# Designing a minibinder for aldose 1-epimerase

The target was aldose 1-epimerase from Rikenellaceae.

Target sequence: MTMVRIEQHVWGMTPEGEAIILYTLRNDRGAEVRLSNYGAAIVAAVMPDREGRMADVVLGYKHPEGYFHDGAAAGKSVGRCANRIAFGRMTVEGEEYALEVNNGQNHLHGGTNNFANRVWESRVETNRVVMSLLSEDGDQGYPGELCVEAVFDFDDDCSLEITYRARTDRTTVVNLTNHVYFNLAGDGSGSVLDHELRLNASQALEMNERQIPTGRLLDVAGTPQDFRDYRPFRPGIDAEFNHIRDFKGYDHPFVIDGWRPNILGEVGCLRDPRSGRCVEVLSSQPSVMIYTGNWLAGGCPETKTGGRYADYDGVAVECQNYPDAVNHPEFPSPLLRPGETYCQKIVFRFGNC

Starting binder: MYLDLSQEDVQFVLEIQRLFFELKIDRKFKKKGSDGERDERLELLREMMRRINEIRRRGGSEEEYEKLREYFEEKGMAEEFDRLYNVFFPNPQH

All structures and binding outcomes here are predictions, with no experiment behind them.

## Step 1: Leu3→Phe

Leu3→Phe, in the binder's opening loop, left computed binding about the same. Leucine had rested against target Val10 and shared a backbone hydrogen bond with it. Phenylalanine lost the bond but also reached target Trp11 and Gly12, perhaps an even trade. The starting design remained the baseline.

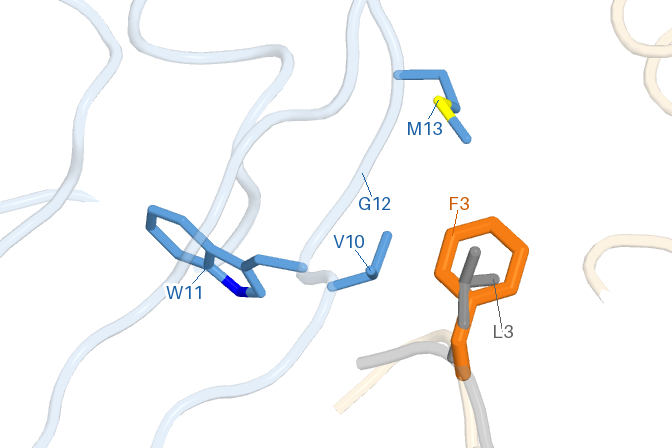
Leu3→Phe beside target Val10, Trp11, Gly12 and Met13, with the old side chain gray, the new one orange and target residues blue. Dashes in these pictures mark polar contacts in a single prediction; the text counts only contacts that most of the models share.

## Step 2: Phe21→Leu

With Phe21→Leu in helix 1, computed binding went down sharply. The ring had lain against target Glu121, Ser132 and Leu133, and the variant could not be placed reliably. Leucine is also hydrophobic, so the ring's size and flat face probably mattered. Phe21 stayed.

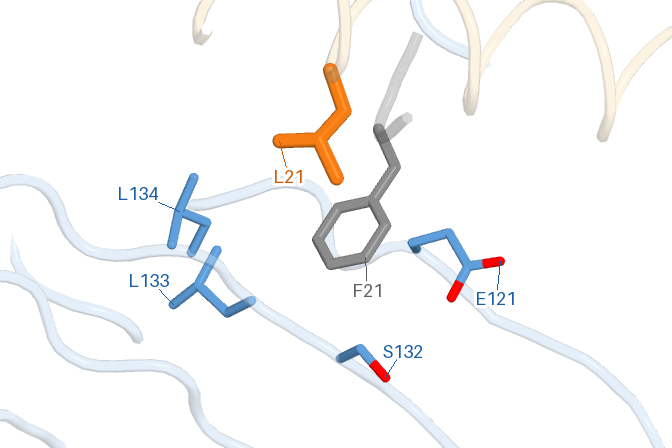
Phe21→Leu with target Glu121, Ser132, Leu133 and Leu134.

## Step 3: Tyr2→Val, Phe21→Ile, Arg46→Lys

Together, Tyr2→Val, Phe21→Ile and Arg46→Lys sent computed binding far down and were discarded. Loop residue Tyr2 had touched target His9 and Trp11, while Arg46 in helix 2 had only grazed target Glu16 and Glu18. No dependable complex emerged. Losing the Phe21 ring was a plausible cause, given step 2, but was not isolated here.

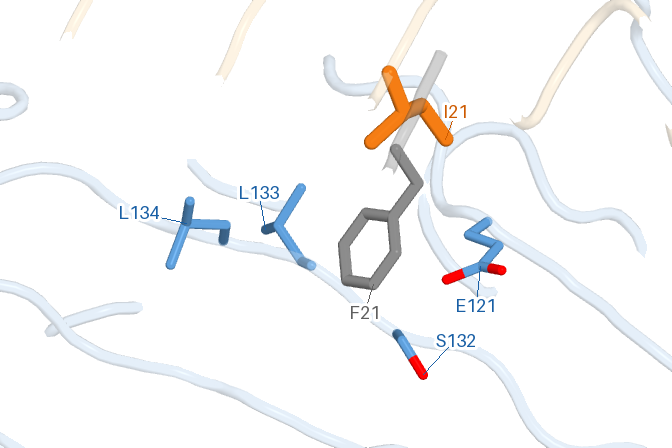
Phe21→Ile with target Glu121, Ser132, Leu133 and Leu134.

## Step 4: Leu3→Ser, Gln7→Lys, Arg18→Glu

After Leu3→Ser, Gln7→Lys and Arg18→Glu, computed binding fell steeply, so the baseline stood. Leu3 had contacted target Val10. In helix 1, Gln7 had hydrogen-bonded to the backbone of target Gln8, and Arg18 had brushed target Glu121. The variant's placement was uncertain, and lost packing, a lost bond or altered charge could each have contributed.

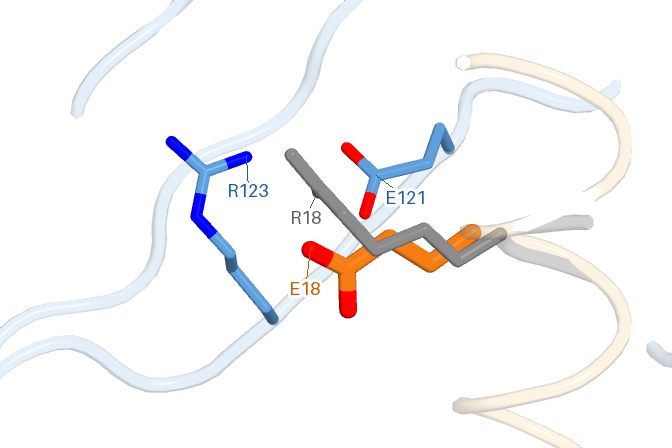
Arg18→Glu near target Glu121 and Arg123.

## Step 5: Val10→Asn

Val10→Asn, in the binder's first helix, lowered computed binding and was not kept. Valine had sat against target Gln8, whereas asparagine gave no trustworthy arrangement. A polar amide may be costly to bury where a nonpolar side chain once fitted.

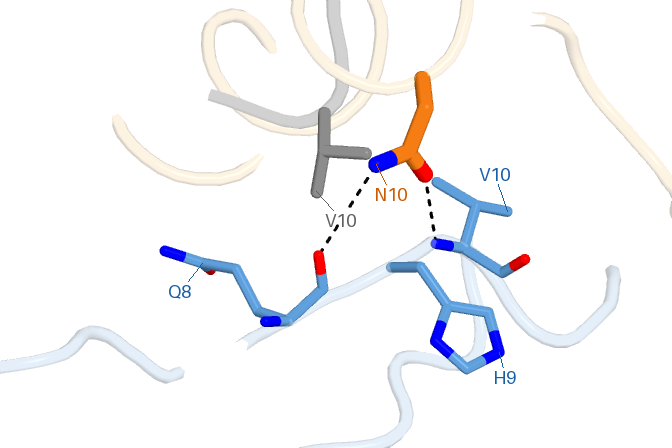
Binder Val10→Asn with target Gln8, His9 and Val10.

## Step 6: Met1→Val, Arg18→Asp, Phe21→Ile

Combining Met1→Val, Arg18→Asp and Phe21→Ile drove computed binding far down. Met1, at the loop's tip, had only skimmed target Trp11. The likelier causes were the missing ring and a new negative charge near target Glu121, though their effects could not be separated. The variant had no clear placement and was dropped.

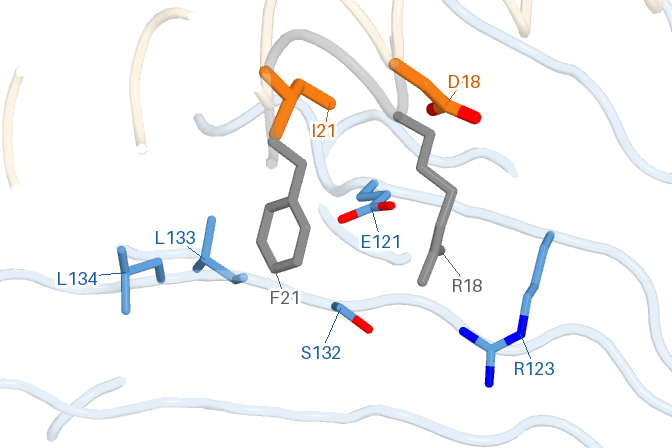
Phe21→Ile and Arg18→Asp with target Glu121, Arg123, Ser132, Leu133 and Leu134.

## Step 7: Arg18→Glu

With Arg18→Glu alone, computed binding went down. Although arginine had made only slight contact with target Glu121, reversing its charge left the complex poorly defined, possibly through repulsion between the glutamates. The fall was smaller than in step 4, suggesting that the other changes there had added harm. Arg18 stayed.

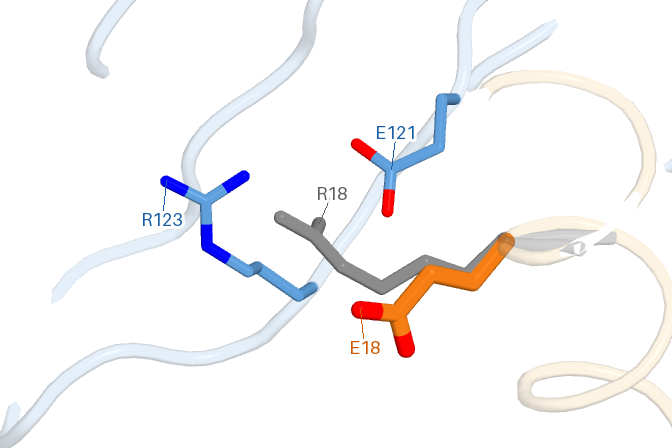
Arg18→Glu beside target Glu121 and Arg123.

## Step 8: Val10→Ala

The binder change Val10→Ala brought computed binding sharply down and was rejected. Alanine suits a helix but probably could not fill the space valine had occupied against target Gln8, and no reliable complex was predicted. Alongside step 5, this suggested a need for nonpolar bulk.

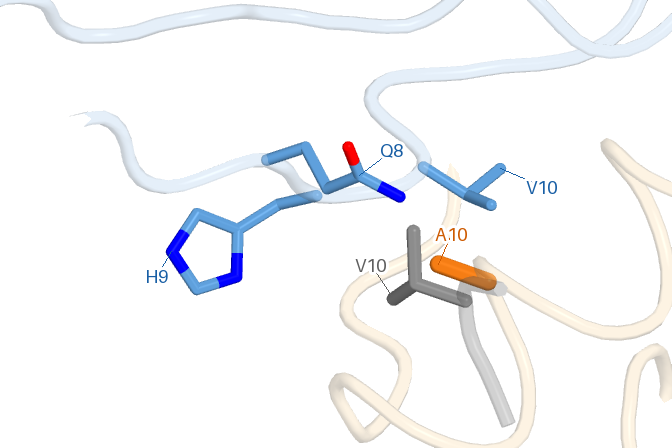
Binder Val10→Ala with target Gln8, His9 and Val10.

## Step 9: Leu3→Ile, Gln11→Tyr, Gln17→Ile

Under Leu3→Ile, Gln11→Tyr and Gln17→Ile, computed binding dropped a long way, and none was retained. Leu3 had lain against target Val10. In helix 1, Gln11 had hydrogen-bonded to target Gln8, and Gln17 to the backbone of target Ala19. Isoleucine's side chain cannot form such a bond, but with three changes and an uncertain placement, the cause stayed unresolved.

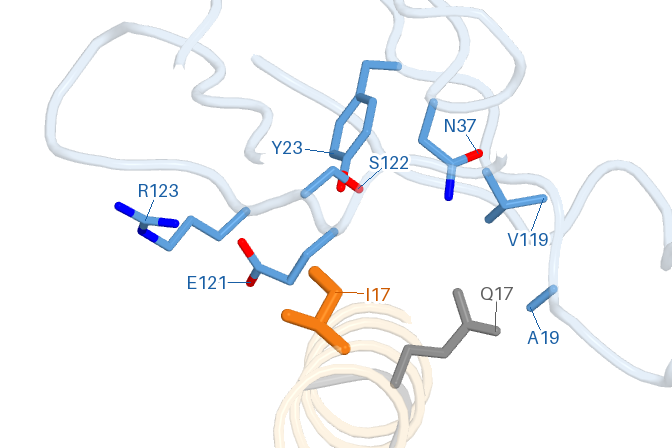
Gln17→Ile, overlaid on the earlier design's pose, with target residues including Ala19, Tyr23 and Asn37.

## Step 10: Gln17→Lys

Gln17→Lys held computed binding roughly level. Lysine exchanged the contacts with target Ala19 for a salt bridge to target Glu18, and the binder shifted. Its Tyr2, Arg18 and Ile25 gained contact with target Val10, Glu121 and Leu134, respectively. Meanwhile, Tyr2 left target His9, and target Val10 lost its bond to Leu3 and its contact with Val13. Gains and losses apparently cancelled, and the baseline kept Gln17.

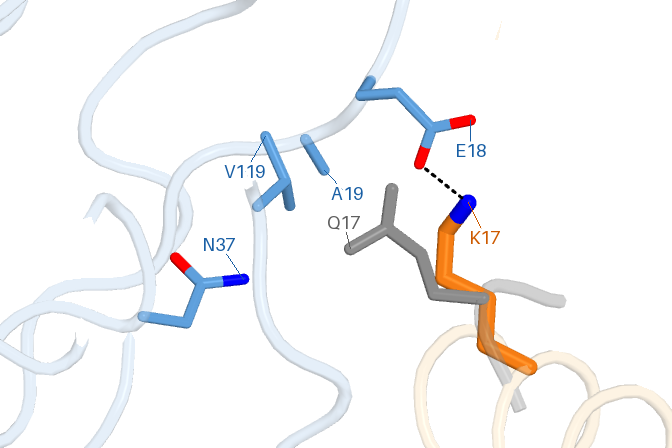
Gln17→Lys with target Glu18, Ala19, Asn37 and Val119.

## Step 11: Arg50→Gln

In helix 2, Arg50→Gln made little difference to computed binding and was not adopted. Glutamine gave up arginine's contact with target Glu16. Binder Met49 also left target Met13, while Arg18 settled against target Glu121. These helix 2 contacts therefore seemed dispensable.

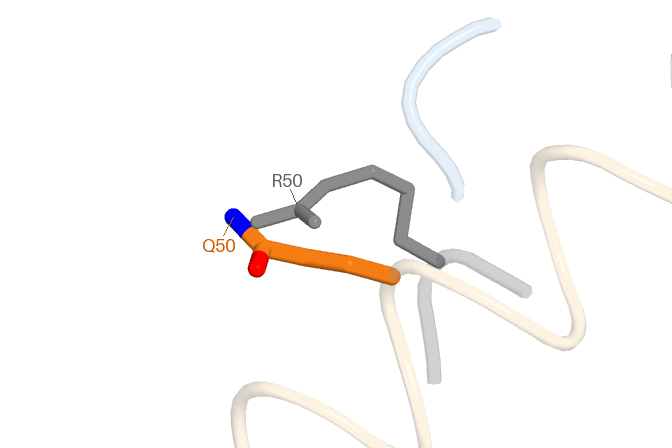
Arg50→Gln, with the old binder overlaid on the new pose and no target residue near enough to draw.

## Step 12: Val13→Leu

With Val13→Leu in helix 1, computed binding went up, making this the new baseline. The local contacts did not explain it, since leucine touched target Val10 less than valine had. Elsewhere, binder Arg18, Ile25 and Phe29 gained packing against target Glu121, Leu134 and Glu145, respectively. The opening loop lost Tyr2's contact with target His9, along with Leu3's bond and Leu5's packing to target Val10. The longer side chain may have reseated the helix.

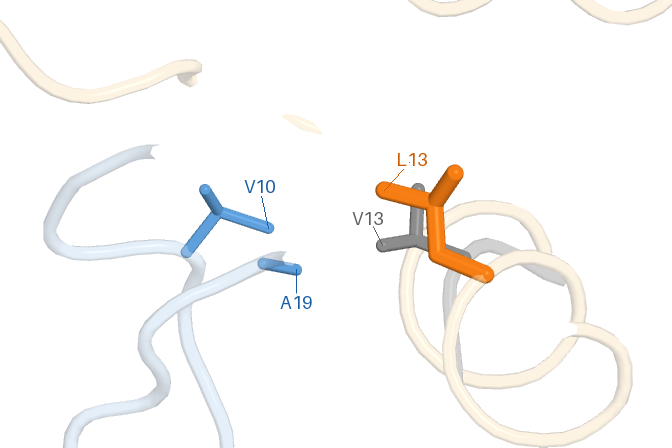
Val13→Leu with target Val10 and Ala19.

## Step 13: Leu14→Ile

Leu14→Ile, in the same helix, raised computed binding and was carried forward with Leu13. Isoleucine kept leucine's contact with target Ile21 and added target Gln8, perhaps because branching nearer the backbone fitted these strands better. Binder Tyr2 now touched target His9 and Leu22, and Leu3 regained its backbone bond, while Phe29 lost contact with target Leu146 and Cys147.

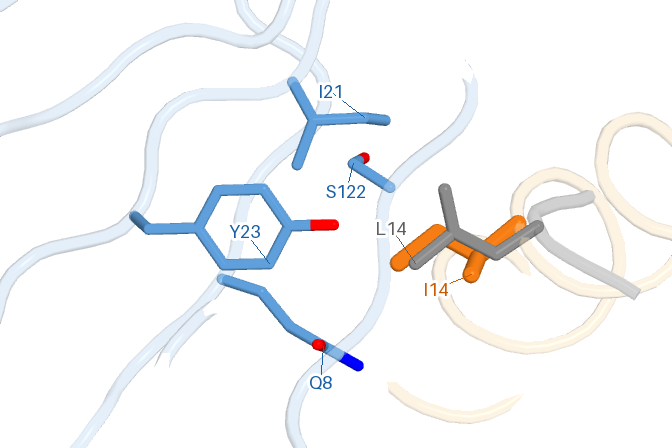
Leu14→Ile with target Gln8, Ile21, Tyr23 and Ser122.

## Step 14: Val10→Ala, Ile14→Glu, Phe29→Asp

When helix 1 received Val10→Ala, Ile14→Glu and Phe29→Asp, computed binding went far down, leaving the baseline unchanged. Binder Val10 had covered target Gln8, His9 and Val10, Ile14 had met target Gln8 and Ile21, and Phe29 had leaned on target Glu145. The variant could not be positioned with confidence. Val10→Ala had already hurt alone, and burying a charge or placing aspartate beside glutamate may have added to the cost.

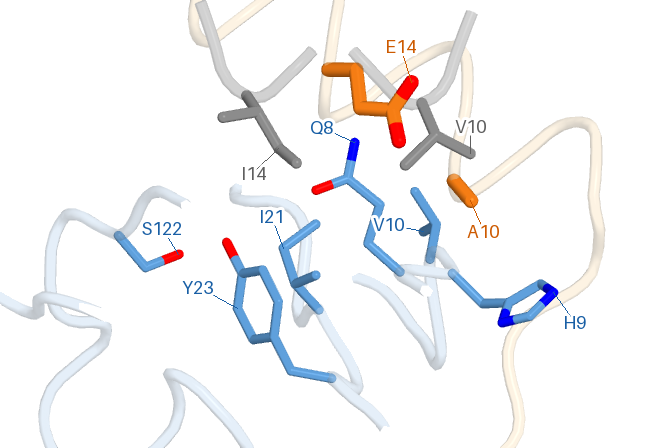
Binder Val10→Ala and Ile14→Glu, overlaid on the earlier design's pose, with target residues including Gln8, His9, Val10 and Ile21.

## Step 15: Lys28→Val, Val87→Ile, Phe88→Tyr

Together, Lys28→Val, Val87→Ile and Phe88→Tyr moved computed binding up, and all were kept. In helix 1, Val28 still touched target Leu134 and Glu145 but lacked lysine's salt bridges to target Glu136 and Glu145. In helix 4, position 87 had no lasting target contact before or after, and Tyr88 lost phenylalanine's contact with target Met13.

Binder Gln17 gained a hydrogen bond to target Asn37, and Phe29 reached target Cys147 and Thr168. Binder Gln17, Arg50 and Asn53 stopped packing against target Ala19, Glu16 and Met13, respectively. Helix 1 may have fitted better, but no single change could be credited.

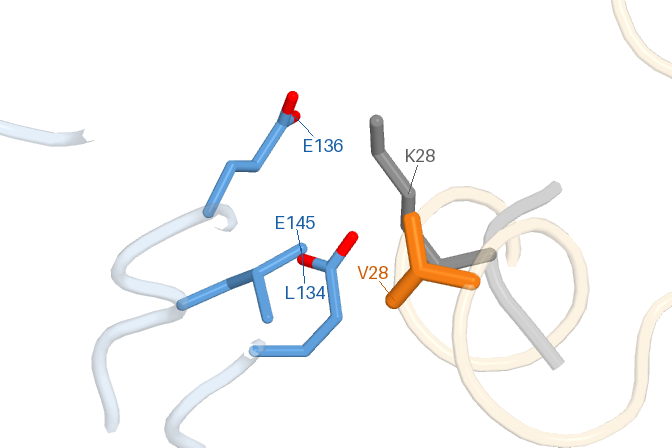
Lys28→Val with target Leu134, Glu136 and Glu145.

## What the predictions favored

The best design came from step 15 and carried Val13→Leu, Leu14→Ile, Lys28→Val, Val87→Ile and Phe88→Tyr. Its computed binding was far above the start's, and its interface was predicted with confidence.

Final binder: MYLDLSQEDVQFLIEIQRLFFELKIDRVFKKKGSDGERDERLELLREMMRRINEIRRRGGSEEEYEKLREYFEEKGMAEEFDRLYNIYFPNPQH

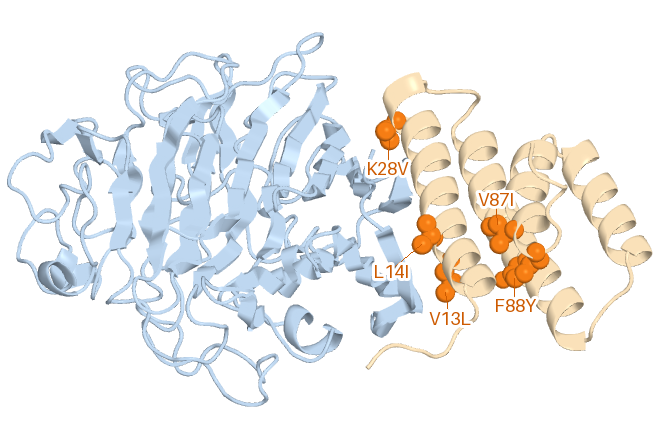
The final complex, with the target pale blue, the binder pale orange and side chains that differ from the start as orange spheres.

The predictions favored an interface carried by helix 1, lying across the target's strands. Its early turns called for branched nonpolar side chains: Val10 against target residues 8 to 10, Leu13 against target Ala19, and Ile14 against target Gln8, Ile21 and Tyr23. Position 21 favored an aromatic ring over target Glu121 and residues 132 to 134. Binder Ile25, Val28 and Phe29 extended the nonpolar face toward target Leu134, Glu145 and Cys147.

Binder glutamines 7, 11 and 17 supplied hydrogen bonds, although lysine was tolerated at 17, and Arg27 formed a salt bridge with target Glu136. Arginine was preferred to glutamate at 18, despite nearby target Arg123. The opening loop added a backbone bond from Leu3, but both that bond and Arg50's contact proved expendable.

To preserve predicted binding, the changes to avoid were a smaller or polar residue at binder position 10, an acidic one at 18 and an aliphatic replacement at 21. Acidic residues at 14 and 29 were also suspect, though tested only in combination.